# A nanobody on the helical flank of a Dabb family protein

The surface this nanobody covers consists of a helical stretch, a short loop and the neighbouring strands of a Dabb family protein from Microbacteriaceae. Nothing here is measured in a laboratory: the structures are computed, and each effect is judged by how a predictive model rates the interface.

Target sequence, possibly one domain of the protein: MLKHIVTWKMNGETAADRAQQAGEVAAALRGMEGKIPQLKHLEVHVNELDGYDNWDVALITEFADADALAEYVVHPAHQEVVSIVKARSAGRAGVDATV

Starting nanobody: EVQLQASGGGLVQAGGSLRLSCAASGSGVSVLRMAWYRQSPGKERELVAKSLAGKTTYADSVKGRFTISNDAAKNTVDLQMNSLKPEDTAVYYCNALARSGDDWLVDYSEVWGQGTQVTVSS

Residues are numbered sequentially along each chain, with no antibody numbering scheme. Each candidate is made from, and compared with, the template, meaning the best design so far. Replacements are always in the nanobody.

## CDR1 and CDR3 across helix and strand

The first candidate has phenylalanine in place of both Leu32 (CDR1) and Trp104 (CDR3), and is superior by the score. The starting design has no reliable placement on the target, whereas Phe32 now rests against the target's Leu69 and Ala70, and Phe104 grazes its Arg92. Neither replacement can be credited alone, and both enter the template.

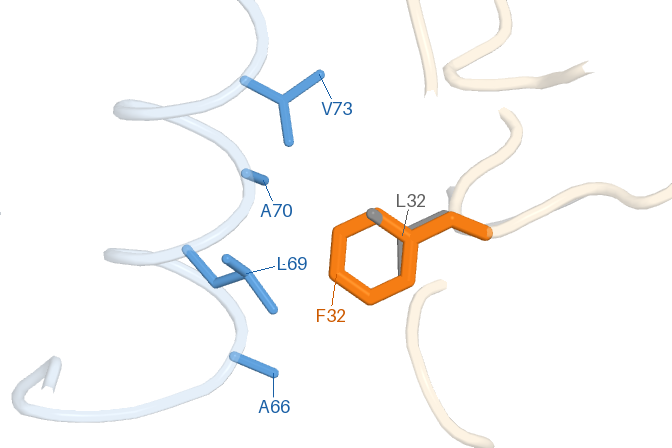
Phenylalanine in place of Leu32 near the target's Leu69 and Ala70, with the old side chain gray, the new one orange and target residues blue. These views use one predicted model apiece and draw its polar contacts as dashes; the text counts only contacts that most of the models share.

Aspartate in place of Leu105, in CDR3, is predicted to improve binding. Both residues make a backbone hydrogen bond to the target's Ser89 and lie against Ser89 and Gly91, and only leucine also touches Ala90. The contacts do not explain the gain, though an exposed site might favor a polar group. Asp105 is kept.

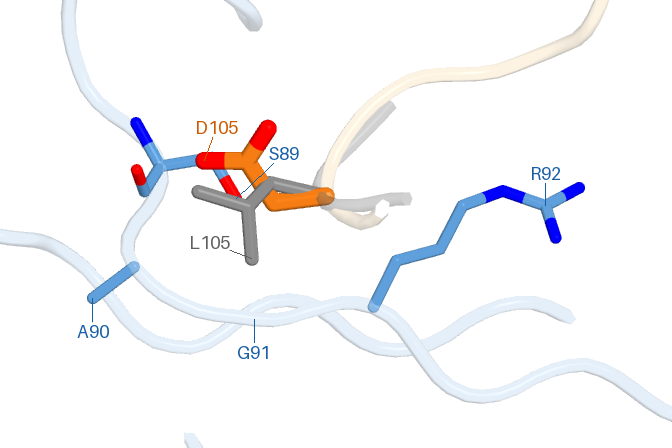
Aspartate in place of Leu105, beside target residues Ser89 to Arg92.

## The helix from Ala66 to Val74

With isoleucine in place of Phe32, predicted affinity is much lower. The ring covers the target's Leu69 and Ala70, but the variant cannot be docked with confidence. Since isoleucine is also hydrophobic, the ring's breadth and flatness probably matter. Phe32 stays.

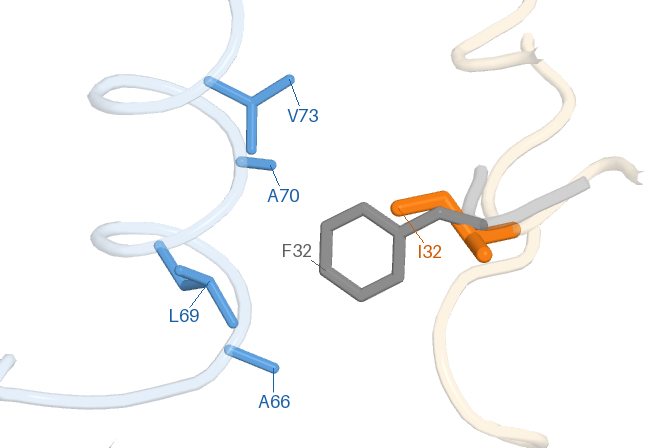
Isoleucine in place of Phe32, with the target's Ala66, Leu69, Ala70 and Val73.

Arginine in place of Leu97, in CDR3, is predicted to diminish binding sharply. Leucine nestles against the target's Ala70, Val73 and Val74, and without it the model finds no dependable arrangement. That nonpolar patch presumably cannot compensate for burying a charge, so leucine remains.

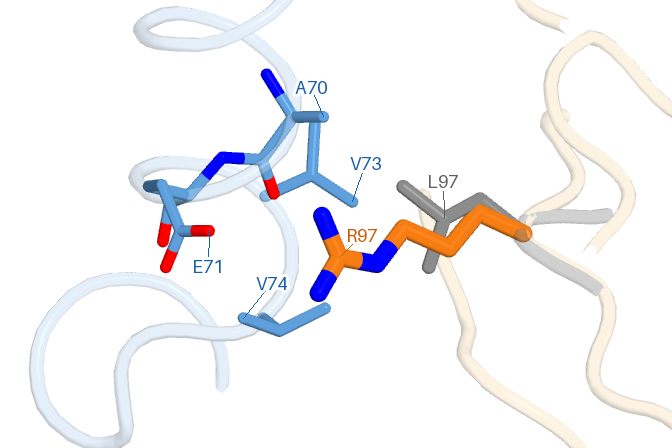
Arginine in place of Leu97, laid onto the earlier design's pose near the target's Ala70, Glu71, Val73 and Val74.

Tyrosine in place of Lys50, in CDR2, leaves predicted affinity about the same. A salt bridge to the target's Asp67 becomes a hydrogen bond to the same residue, suggesting that either kind of polar partner serves. The template keeps lysine.

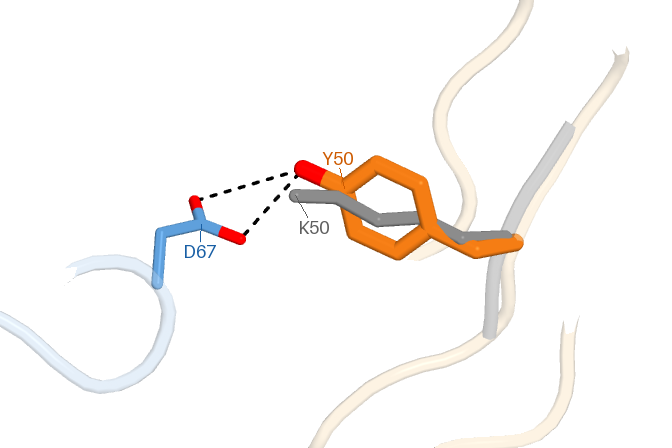
Tyrosine in place of Lys50, opposite the target's Asp67.

A candidate with threonine in place of Val106 and tyrosine in place of Glu110, both in CDR3, is inferior by the score. In the template, Val106 leans on the target's Lys86 and Glu110 on its Val74; the candidate's placement is uncertain. Either replacement could be responsible, and neither is retained.

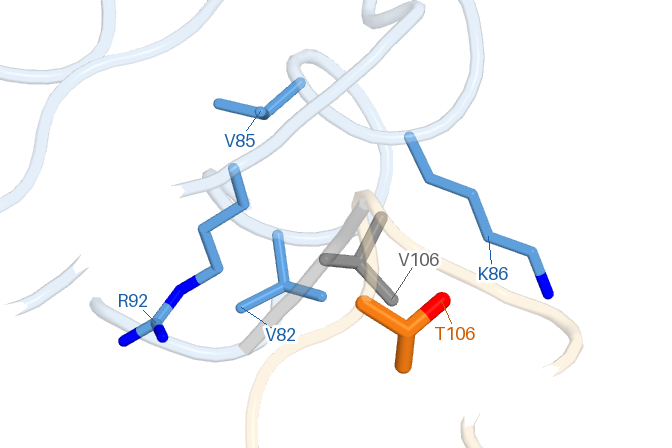
Threonine in place of Val106, with the target's Val82, Val85, Lys86 and Arg92.

Tryptophan in place of Arg33, in CDR1, is predicted to impair binding severely. Arginine only brushes the target's Ala70, yet the variant has no trustworthy docking. So light a contact hardly explains the loss; the bulky ring may disturb neighbouring Phe32. Arg33 is left as it is.

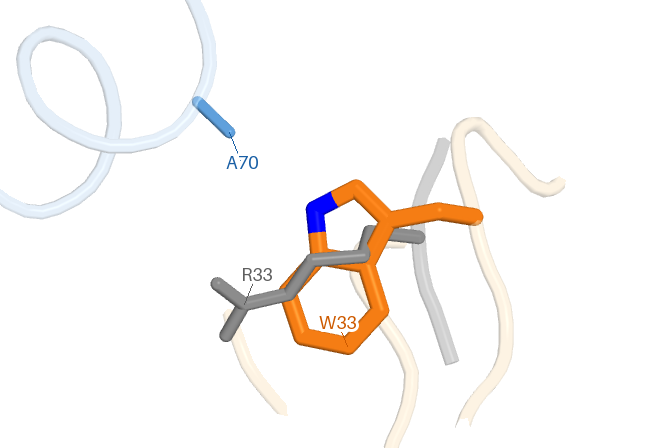
Tryptophan in place of Arg33, near the target's Ala70.

## CDR3 between Trp8, Lys86 and Arg92

The candidate with tyrosine in place of Val106 is predicted to bind more weakly. Tyrosine keeps valine's contact with the target's Lys86 and adds one with Val82. Touching more surface brings no benefit here, perhaps because the ring crowds the loop, and the replacement is dropped.

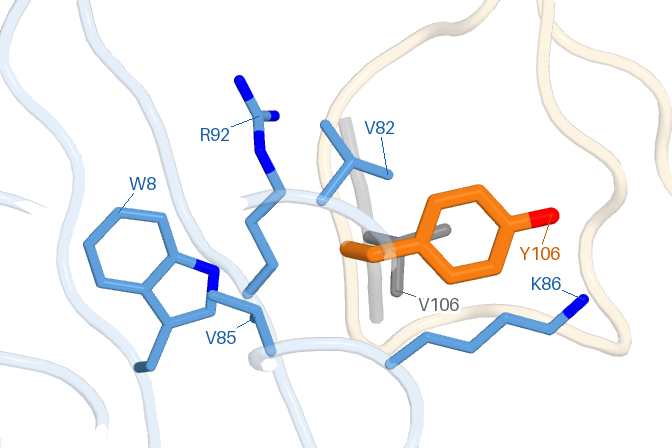
Tyrosine in place of Val106, among the target's Trp8, Val82, Val85, Lys86 and Arg92.

Glycine in place of Val106 is predicted to boost binding greatly. The side-chain contact with the target's Lys86 gives way to a backbone hydrogen bond with its Trp8, and the surrounding contacts shift. The nanobody's Asp105 leaves Ser89 and Gly91, losing its backbone hydrogen bond, and forms a salt bridge with Lys86. Its Arg99 now meets the target's Arg92, and its Phe104 meets Ala90. Small, flexible glycine seems to let the loop settle in a way that larger residues prevent. This candidate becomes the template.

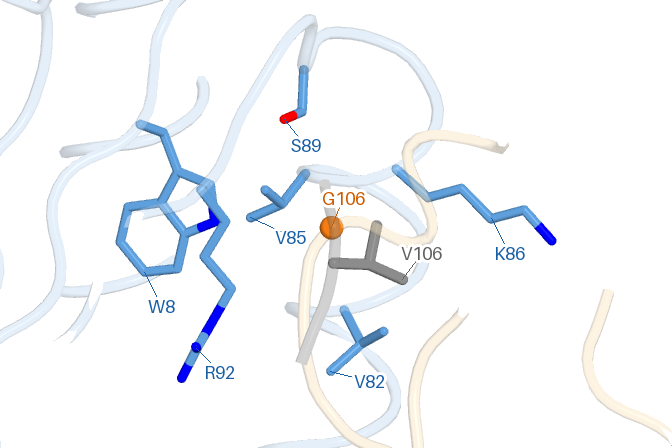
Glycine in place of Val106, with the target's Trp8, Val82, Val85, Lys86, Ser89 and Arg92.

Predicted affinity is higher with tyrosine in place of Arg99, in CDR3. Arginine lies against the target's Arg92, bringing two positive charges together. Tyrosine preserves the contact without that likely repulsion, and aromatic rings generally pair well with arginine. Tyr99 is carried forward.

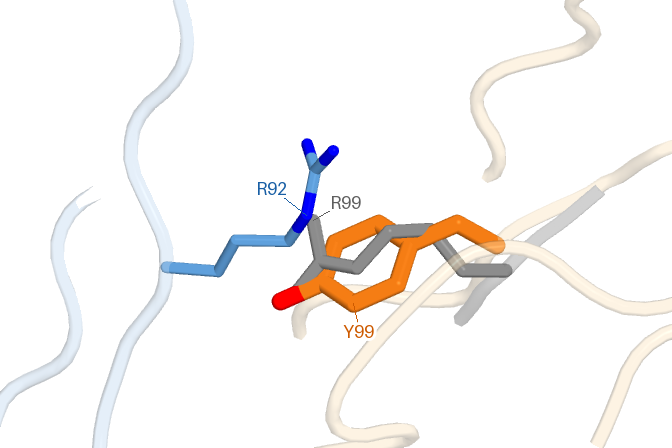
Tyrosine in place of Arg99, beside the target's Arg92.

Leucine in place of Ser109, in CDR3, is far inferior by the score. Both residues merely skim the target's Val73 and Gln79, and the nanobody's Asp105 gains some packing against Lys86. These contacts leave the loss unexplained, and serine is retained.

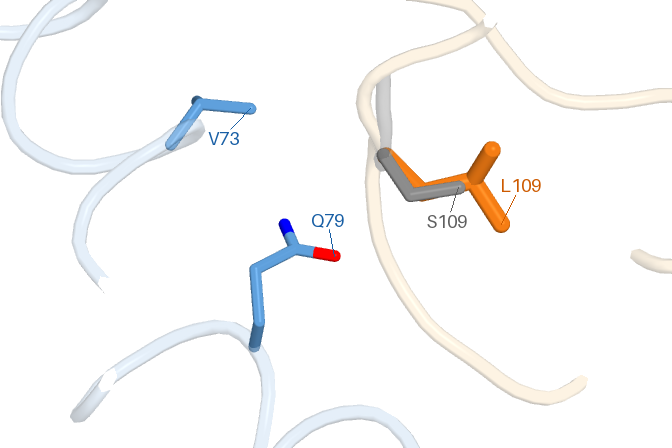
Leucine in place of Ser109, near the target's Val73 and Gln79.

## Both ends of the interface

Arginine in place of Phe32, together with tyrosine in place of Asp103 in CDR3, is predicted to impair binding heavily. In the template, Phe32 covers the target's Leu69 and Ala70, while Asp103 only just reaches its Lys86. The candidate has no convincing placement and is set aside. Losing the ring is a plausible cause, given the isoleucine result, but the two effects cannot be separated.

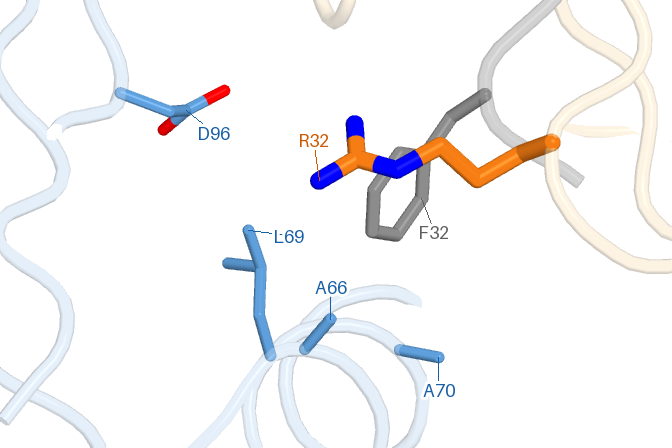
Arginine in place of Phe32, with the target's Ala66, Leu69, Ala70 and Asp96.

## CDR3 along the helix and strands

With leucine in place of Gly106, the nanobody is predicted to bind far more weakly. The backbone hydrogen bond moves from the target's Trp8 to its Arg92. Meanwhile the nanobody's Asp107 loses contact with Val82, and its Tyr108 with Arg92. As with valine and tyrosine, a side chain here appears to keep the loop from its preferred fit. Glycine stays.

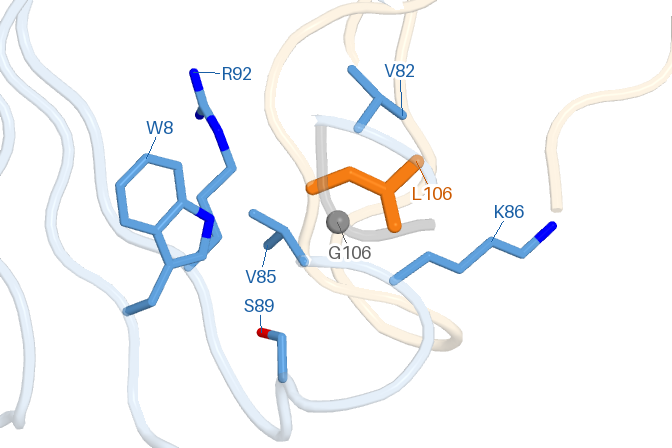
Leucine in place of Gly106, among the target's Trp8, Val82, Val85, Lys86, Ser89 and Arg92.

Tyrosine in place of Phe104 makes no appreciable difference to the score. Either ring sits against the target's Ala90, so the added hydroxyl seems neither useful nor obstructive. The template is unchanged.

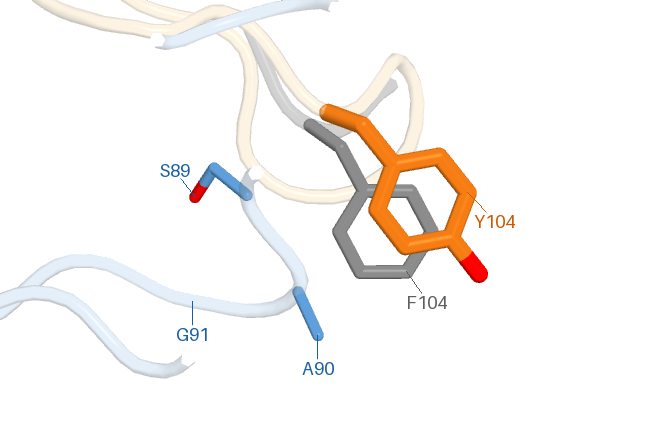
Tyrosine in place of Phe104, beside the target's Ser89, Ala90 and Gly91.

Glutamate in place of Ser109 is predicted to diminish binding, and is not kept. Serine's faint contacts with the target's Val73 and Gln79 are exchanged for packing against Val82. Because nonpolar leucine and charged glutamate both fare worse, size may be the common difficulty.

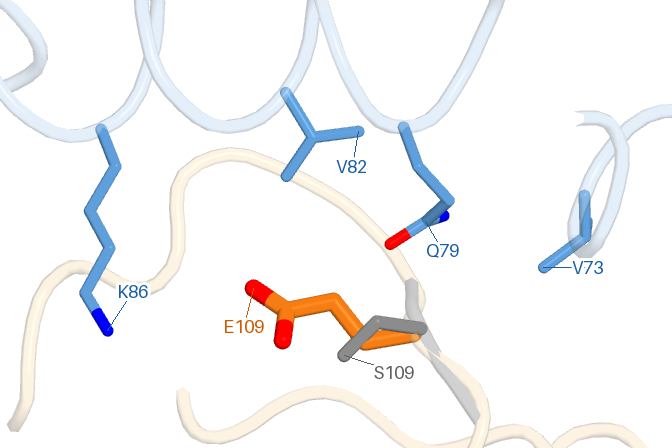
Glutamate in place of Ser109, with the target's Val73, Gln79, Val82 and Lys86.

Predicted affinity is much lower with glutamate in place of Tyr108, in CDR3. Tyrosine spans the target's Val73 and Arg92, and its backbone forms a hydrogen bond with Gln79. The variant cannot be positioned reliably. Although glutamate could in principle pair with arginine, it probably cannot supply the ring's broad packing surface. Tyr108 remains.

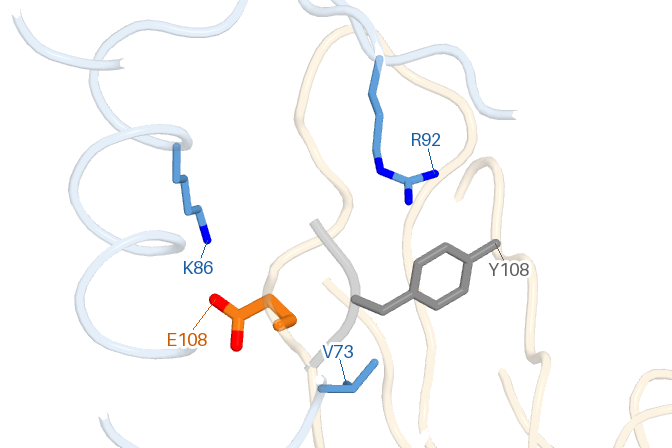
Glutamate in place of Tyr108, laid onto the earlier design's pose near the target's Val73, Lys86 and Arg92.

Glycine in place of Tyr99 is far inferior by the score and is discarded. Position 99 no longer holds any stable contact with the target, and the nanobody's Tyr108 also comes away from the target's Arg92. This suggests that Tyr99 both covers Arg92 and supports the second ring, so removing the original positive charge is not enough.

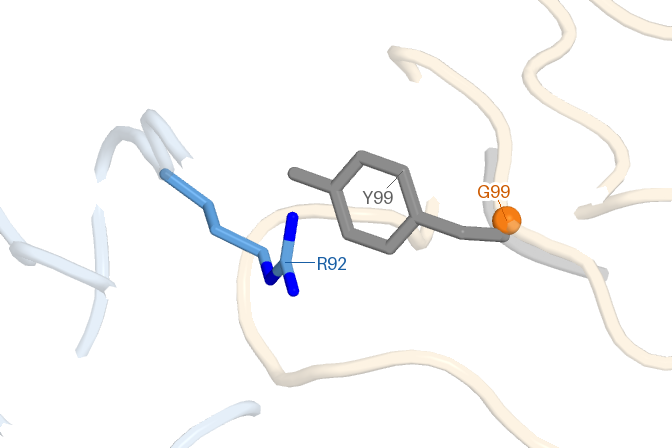
Glycine in place of Tyr99, near the target's Arg92.

## The whole interface

The best design carries Phe32, Tyr99, Phe104, Asp105 and Gly106. It is far superior to the start by the score, and its interface is modelled with confidence.

Final nanobody: EVQLQASGGGLVQAGGSLRLSCAASGSGVSVFRMAWYRQSPGKERELVAKSLAGKTTYADSVKGRFTISNDAAKNTVDLQMNSLKPEDTAVYYCNALAYSGDDFDGDYSEVWGQGTQVTVSS

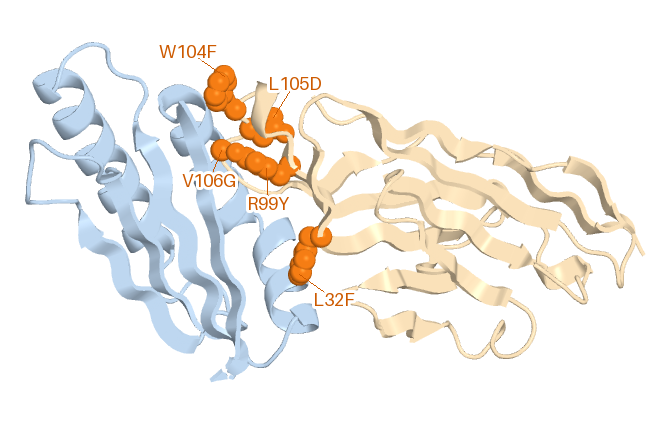
The final complex, with the target pale blue, the nanobody pale orange and the side chains that differ from the start as orange spheres.

On the target's helical face from Leu69 to Val74, the predictions favor nonpolar cover: an aromatic ring at nanobody position 32 and leucine at 97. The nanobody's Leu52 and Glu110 flank these, against the target's Ala66 and Asp67 and its Val74, respectively. Asp67 accepts either lysine or tyrosine at nanobody position 50.

Around the target's Arg92, they favor tyrosines at nanobody positions 99 and 108, with phenylalanine or tyrosine at 104 over the target's Ala90. Glycine is preferred at 106, where the backbone reaches the target's Trp8. On either side of it, the nanobody's Asp105 pairs with Lys86, and its Asp107 forms a salt bridge with Arg92 and a hydrogen bond with His78.

The predictions disfavor a charge at nanobody positions 97 or 108, arginine at 99, and loss of the rings at 32 or 99. They also disfavor added bulk at 33, 106 and 109, even where the larger side chain touches more of the target.